# An antibody against a rice phytocyanin domain

An arginine projected from a target loop, offering both a positive charge and a long side chain to pack against. It belonged to the phytocyanin domain of early nodulin-like protein 1 from Oryza sativa subsp. japonica.

Target sequence: YVFYAGGRDGWVVDPAESFNYWAERNRFQVNDTIVFLHDDEVGGSVLQVTEGDFDTCSTGNPVQRLEDVAAGRSVFRFDRSGPFFFISGDEDRCQKGQKLYIIVMA

Starting antibody Fv: VH: QVQLQESGPGLVKPSQTLSLTCSFSGFSSPPDAISMGWIRQPSGKGLEWLAHITPRDKKFYNPSLKSRLTISKDTSKNQVSLKITSVTAADTAVYFCAHDNDTFLSLDYWGQGTLVTVSS VL: DIQMTQSTSSLSASVGDRVTITCRASQSILGELNWYQQKPGKAVKLLIYYASHLQSGVPSRFSGSGSGTDYTLTISSLQQEDFATYFCQQDFSSSWTFGQGTKLEIK

Backbone model:
Amino acid sequence: YVFYAGGRDGWVVDPAESFNYWAERNRFQVNDTIVFLHDDEVGGSVLQVTEGDFDTCSTGNPVQRLEDVAAGRSVFRFDRSGPFFFISGDEDRCQKGQKLYIIVMA
Amino acid sequence: QVQLQESGPGLVKPSQTLSLTCSFSGFSSPPDAISMGWIRQPSGKGLEWLAHITPRDKKFYNPSLKSRLTISKDTSKNQVSLKITSVTAADTAVYFCAHDNDTFLSLDYWGQGTLVTVSS
Amino acid sequence: DIQMTQSTSSLSASVGDRVTITCRASQSILGELNWYQQKPGKAVKLLIYYASHLQSGVPSRFSGSGSGTDYTLTISSLQQEDFATYFCQQDFSSSWTFGQGTKLEIK
């Protein structure tokens, strides 16, 4: 499946449904794709981070920075099971809730 | 069971404002998390997107009609409404509301449509 | 605006045929393309989202493919109930557009 985090509203600080509740009501499997629709403002980037950096909103040493493949879209394919942690590239926006924790099933 | 029901005037005179309402029920999501679009189809013609509204109340309009369109959502009544000002015969069509899936981004449920005729 | 072109407005086919309907975008839409089926007297039905993903409850004889600007809907073995009009739609931009439709008729 292809999942859009935050739906039509996209990767925003104050989603109508929190990203964690959105993730809990969905089931993610290996080979599924997640898409982040960026707003046009500064800090719309998406970082994959460790659990520790997710908890602290630390942006300095990400596992990777998700590339904008076009028109404000960052795309990530789950190539393994287990936990994945995504945060805003802006620490203030991450602290305000622009962060997403996904558990991918085999 | 998801249900979408369009409601409209049936007949509208030229230059008047056309008001349409989409009543929705049966979604597991709360009303404020519902995203909805309006699409029309003139007789024997294709589908034309008019507007859509997101859970955060962002509103998007067809650029060719933008100055005449207003979309709104009333979560207390489970309704999404569309107004079209200054109607002409070119606005005669079947009008559909359709639910925009908030995870997969597609119009996954459509109403049956309501015919609106613009005639003097 | 992103224009969606279905170059064939009408197709004639027989039950059991493999049918392919095409859709072309005026610019790359990165697979953000949906397919819909419309029959007289019935609600419009979503068939395919994100170019190739089958909607729940849609028969497996329907499939979608394509990337960039060129997309196809395929019906592997046409059934009597598949005679309908088919529309592609992009939602890559915030200004959604539909193709003109392809009517699939009994030969």

All structures and binding effects here were predicted by a model, not measured experimentally. Antibody residues are marked HC (heavy chain) or LC (light chain) and numbered sequentially along each chain. Unmarked residues, including that arginine, Arg8, are the target's.

## 1. HC Asp100→Glu + HC Phe104→Asn

In CDR-H3, HC Asp100 formed a salt bridge with Arg8, and HC Phe104 lay against Tyr1, Val2 and Phe3. The mutant was predicted to impair binding. Glutamate kept the bridge, but asparagine only grazed the target, suggesting that lost aromatic packing was the cost.

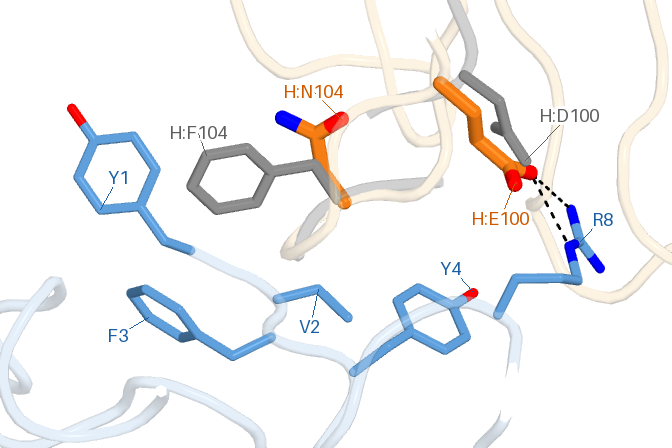
HC Phe104→Asn + HC Asp100→Glu near Tyr1–Tyr4 and Arg8, with old side chains gray, new ones orange and target residues blue. Throughout, dashed lines are the polar contacts of just the one model drawn; only those that persist from model to model count as bonds in the text.

## 2. LC Asp91→Gln + LC Trp96→Ala

Both CDR-L3 residues pressed against Arg8, the aspartate also pairing with its charge. The modelled interface improved, and this became the parent sequence. Glutamine hydrogen-bonded to Arg8, alanine made no lasting contact, and HC His52 and HC Phe60 now met the arginine, perhaps compensating for the missing ring.

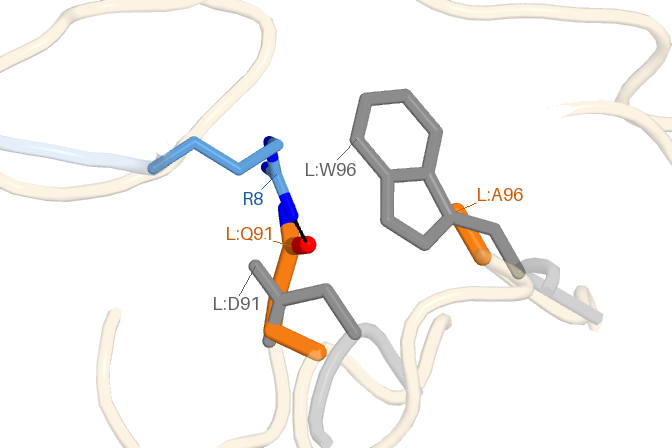
LC Asp91→Gln + LC Trp96→Ala beside Arg8.

## 3. HC Phe60→Tyr + HC Phe104→His + LC Gly31→Phe + LC Gln91→Asp

HC Phe60 and LC Gln91 contacted Arg8, HC Phe104 covered Tyr1–Phe3, and LC Gly31 had no partner. By the model, this mutant was less likely to bind. Aspartate regained its salt bridge, but histidine merely brushed the target and neither other ring engaged it. Poorer packing probably outweighed the charge pair.

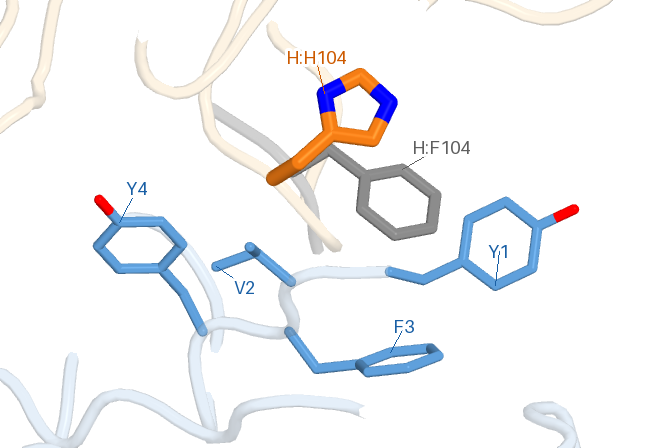
HC Phe104→His beside Tyr1–Tyr4.

## 4. HC Thr103→Ser + LC Ser94→Asn

HC Thr103 rested on Phe3 and Trp22 and hydrogen-bonded to Trp22 and the Tyr4 backbone; LC Ser94 lacked stable contacts. The modelled interface deteriorated. Serine kept both bonds but lost the packing, presumably for want of threonine's methyl group. Asparagine found no partner.

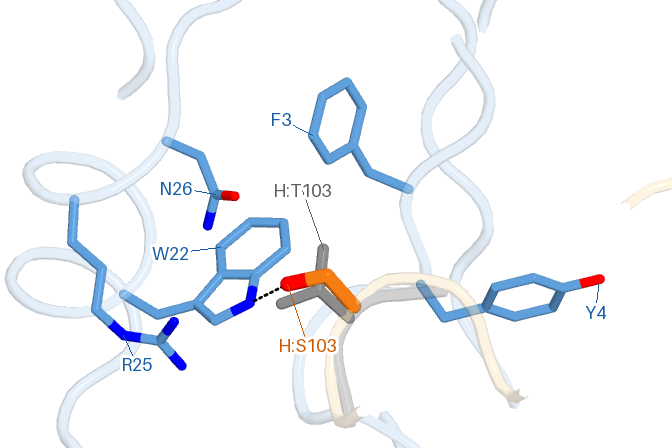
HC Thr103→Ser near Phe3, Tyr4 and Trp22.

## 5. HC Asp100→Glu + LC Gln91→Ser

These residues held Arg8 by a salt bridge and a hydrogen bond, respectively. Changing both was predicted to impair binding. Glutamate retained the bridge and serine made a backbone hydrogen bond, but HC His52 and HC Phe60 left Arg8, possibly loosening its enclosure.

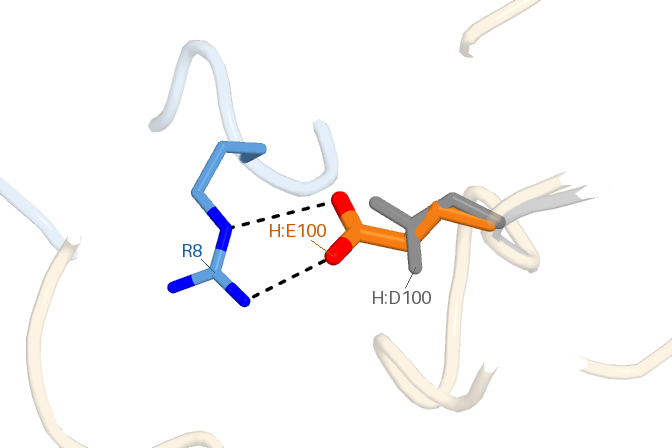
HC Asp100→Glu beside Arg8.

## 6. HC Asp100→Glu + HC Asp102→Ser

HC Asp100 paired with Arg8, while HC Asp102 bonded to Gly7, backbone to backbone. The modelled interface improved slightly, and both changes were carried forward. Glutamate added packing against Arg8, plausibly through its extra methylene, and serine traded the Gly7 bond for one to Arg25.

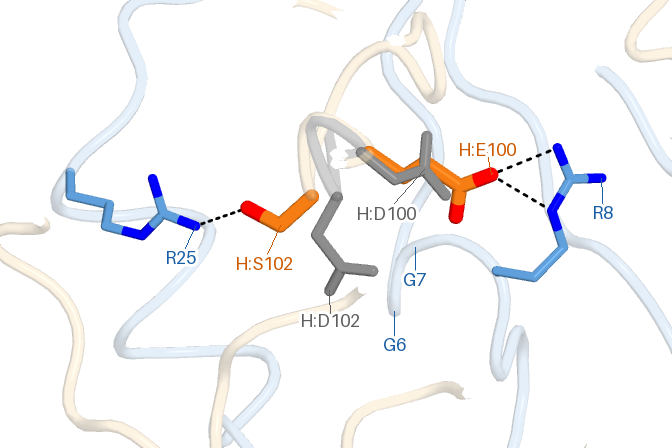
HC Asp102→Ser + HC Asp100→Glu near Gly7, Arg8 and Arg25.

## 7. HC Arg56→Ile + HC Glu100→Tyr + LC Tyr49→Leu + LC Phe92→Trp

HC Arg56 in CDR-H2 reached Asp9, Val12 and Asp14, and HC Glu100 held Arg8. LC Tyr49 touched Tyr1, and LC Phe92 met Ala70 and Arg73. Binding became far less likely, by the model. Tryptophan preserved its position's contacts, but isoleucine lost Val12 and Asp14, while tyrosine and leucine disengaged. Removing the Arg8 salt bridge probably contributed.

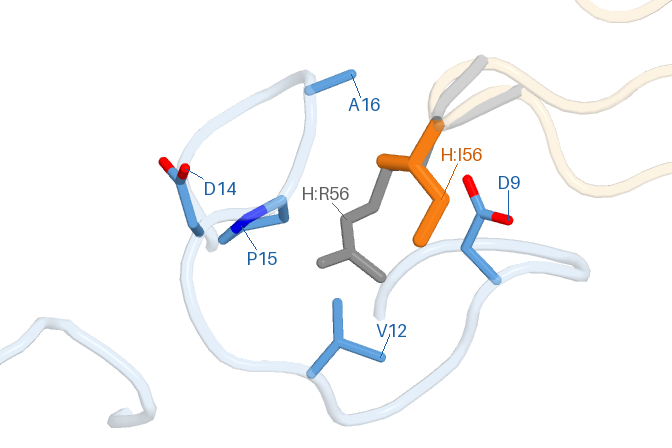
HC Arg56→Ile near Asp9, Val12, Asp14 and Pro15.

## 8. HC Ser29→Leu + HC Ser102→Asp + HC Thr103→Ser + LC Ala96→Trp

HC Ser29 in CDR-H1 and LC Ala96 lacked partners, HC Ser102 bonded to Arg25, and HC Thr103 contacted Phe3, Tyr4 and Trp22. The combination was predicted to improve binding and became the parent sequence. Leucine leaned on Arg25, while aspartate paired with its charge and made backbone bonds to Gly7 and Trp22. Serine added a hydrogen bond to Asn26, and tryptophan skimmed Arg8. Gains around Arg25 may have offset the lost threonine packing.

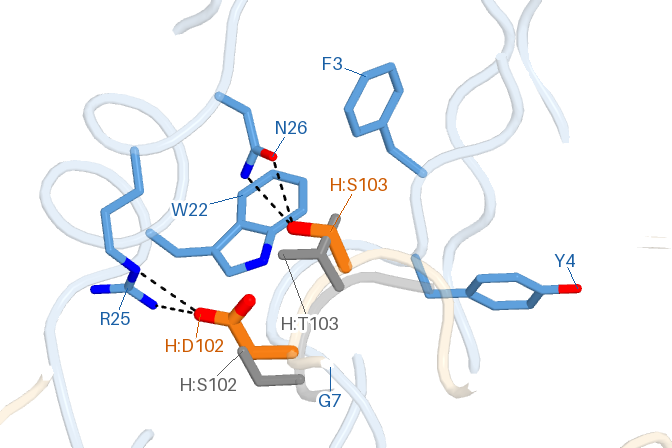
HC Thr103→Ser + HC Ser102→Asp near Gly7, Trp22, Arg25 and Asn26.

## 9. HC Leu29→Gly + HC Asp102→Ser

Both residues engaged Arg25. Predicted binding was essentially unchanged, so the parent sequence stayed. Serine substituted a hydrogen bond for the salt bridge, and glycine lost the packing. New contacts from HC Pro30 to Tyr21 and HC Ala33 to Glu17 perhaps compensated.

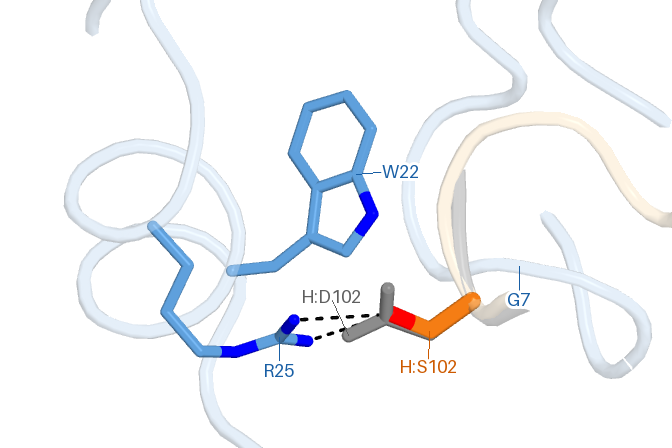
HC Asp102→Ser near Gly7, Trp22 and Arg25.

## 10. HC Lys58→Asn + HC Phe104→Tyr

HC Lys58 in CDR-H2 formed a salt bridge with Asp39, and HC Phe104 covered Tyr1–Phe3. The modelled interface deteriorated sharply. Asparagine bonded to Asp9 instead, and tyrosine scarcely reached the target. Even one added hydroxyl may have been unwelcome there, although the lost bridge could also have mattered.

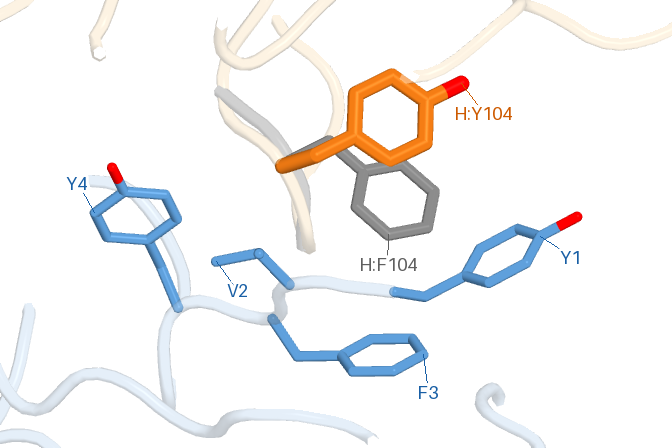
HC Phe104→Tyr beside Tyr1–Tyr4.

## 11. HC Lys58→Arg + LC Gln91→Ser

The lysine paired with Asp39, while the glutamine now only brushed Tyr4, Arg8 and Arg73. The model made this mutant less likely to bind. Arginine switched to Asp9, and serine made a backbone bond with Arg8. Conserving charge did not conserve the partner, which may have been the cost.

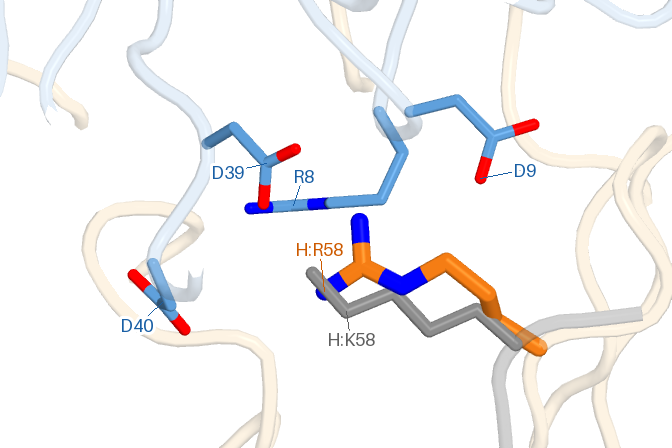
HC Lys58→Arg near Asp9 and Asp39.

## 12. HC Leu29→Gly + HC Asp32→Ser + HC Asp102→Ser + HC Phe104→His

HC Leu29 and HC Asp102 held Arg25, HC Asp32 grazed Ala16, and HC Phe104 lay on Tyr1–Phe3. These changes were predicted to impair binding severely. Histidine lost the packing, whereas HC Ser32 still grazed Ala16. Since mutant 9 had tolerated the other two changes, histidine was the likeliest cause.

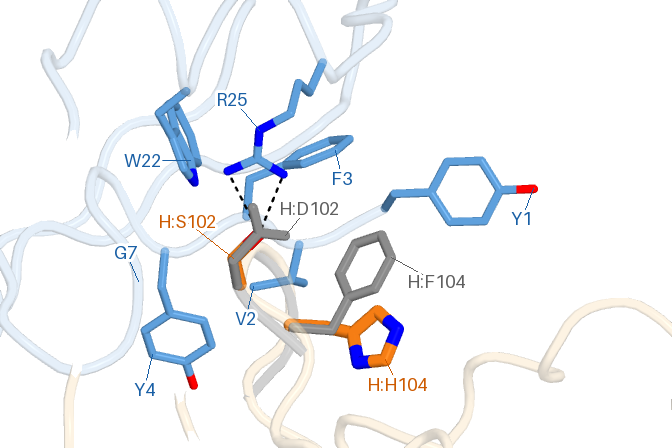
HC Asp102→Ser + HC Phe104→His near Tyr1–Tyr4, Trp22 and Arg25.

## 13. HC Leu29→Glu + HC Lys58→Arg + LC Glu32→Asp + LC Gln91→Asp

HC Leu29 touched Arg25, HC Lys58 paired with Asp39, LC Glu32 in CDR-L1 gripped Tyr4 and Arg73, and LC Gln91 made glancing contacts. The modelled interface deteriorated greatly. Although LC Asp91 bridged to Arg8 and HC Glu29 still touched Arg25, the Asp39 bridge disappeared. The shorter LC Asp32 kept its polar bonds without the packing. Both losses plausibly contributed.

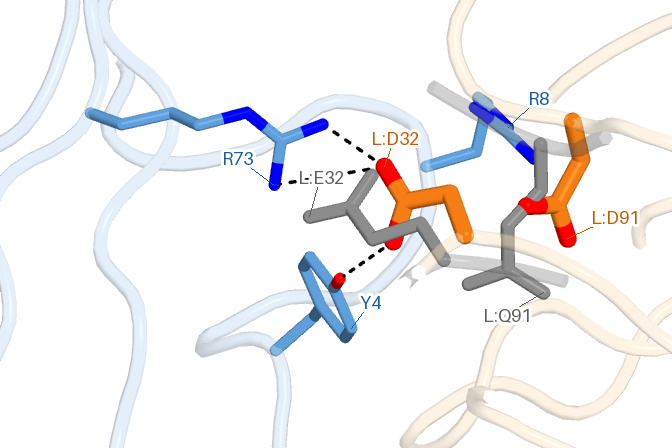
LC Glu32→Asp + LC Gln91→Asp near Tyr4, Arg8 and Arg73.

## 14. HC Ser103→Asp + HC Phe104→Gln + LC Glu32→Asp + LC Leu33→Ala

HC Ser103 bonded to Tyr4, Trp22 and Asn26, beside HC Phe104 on Tyr1–Phe3. LC Glu32 held Tyr4 and Arg73; LC Leu33 had no partner. This mutant was far less likely to bind, by the model. HC Asp103 gained a bridge to Arg25 but approached the like-charged Glu17. Glutamine and LC Asp32 both gave up packing, probably adding to the penalty.

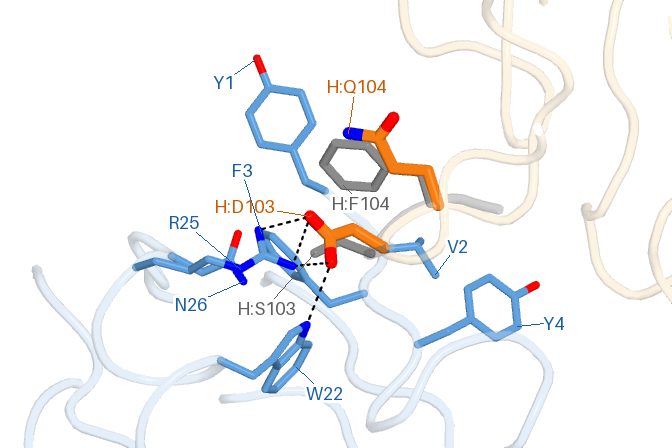
HC Ser103→Asp + HC Phe104→Gln near Tyr1–Tyr4, Trp22 and Arg25.

## 15. HC Leu29→Ser + HC Pro55→Ala + HC Asn101→Ala + HC Leu105→Pro

HC Leu105 nestled against Tyr4, Gly7 and Arg8, and HC Leu29 against Arg25; the others made little or no contact. The changes were predicted to impair binding greatly. The antibody could not be placed reliably, so no contacts explained the result. Proline might have distorted CDR-H3.

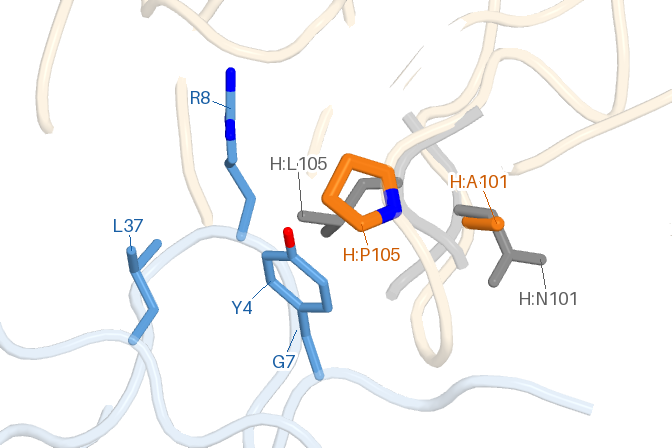
HC Leu105→Pro + HC Asn101→Ala with Tyr4, Gly7 and Arg8.

## 16. HC Ser103→Phe + LC Tyr49→Val

The serine bonded to Tyr4, Trp22 and Asn26, and the framework tyrosine touched Tyr1. The modelled interface fared about the same, and the parent sequence was retained. Valine lost Tyr1, while phenylalanine kept the Tyr4 backbone bond and spread over Phe3, Trp22, Arg25 and Asn26. Added packing apparently balanced the losses.

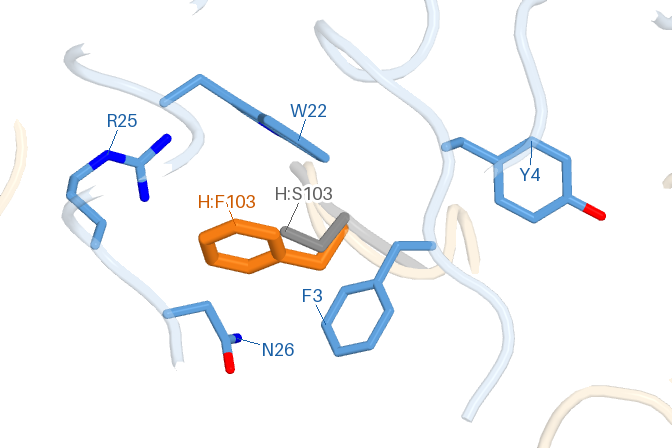
HC Ser103→Phe near Phe3, Trp22, Arg25 and Asn26.

## What the predictions favored

Mutant 8 was best overall and, by the model, far more likely to bind than the start. Its net changes were HC Ser29→Leu + HC Asp100→Glu + HC Thr103→Ser + LC Asp91→Gln.

Final sequence: VH: QVQLQESGPGLVKPSQTLSLTCSFSGFSLPPDAISMGWIRQPSGKGLEWLAHITPRDKKFYNPSLKSRLTISKDTSKNQVSLKITSVTAADTAVYFCAHENDSFLSLDYWGQGTLVTVSS VL: DIQMTQSTSSLSASVGDRVTITCRASQSILGELNWYQQKPGKAVKLLIYYASHLQSGVPSRFSGSGSGTDYTLTISSLQQEDFATYFCQQQFSSSWTFGQGTKLEIK

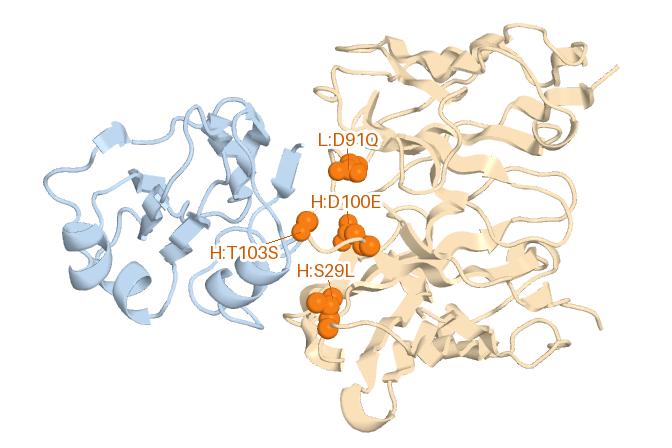
The final complex, with the target pale blue, the antibody pale orange and side chains differing from the start as orange spheres.

No change was tested alone, so preferences at single positions remained inferences. The predictions favored a hydrophobic center, with HC Phe104 on Tyr1–Phe3 and HC Leu105 against Tyr4. Around it they favored long charged side chains: HC Glu100 for Arg8, LC Glu32 for Arg73, HC Lys58 for Asp39 and HC Arg56 along the Asp9–Ala16 loop.

Given suitable accompanying changes, HC position 102 accepted aspartate or serine, and HC position 103 accepted serine, threonine or phenylalanine, each keeping the Tyr4 backbone bond. The predictions argued against shortening LC Glu32, exchanging LC Gln91 for serine or aspartate, putting proline at HC position 105 and, most consistently, replacing HC Phe104 with anything more polar.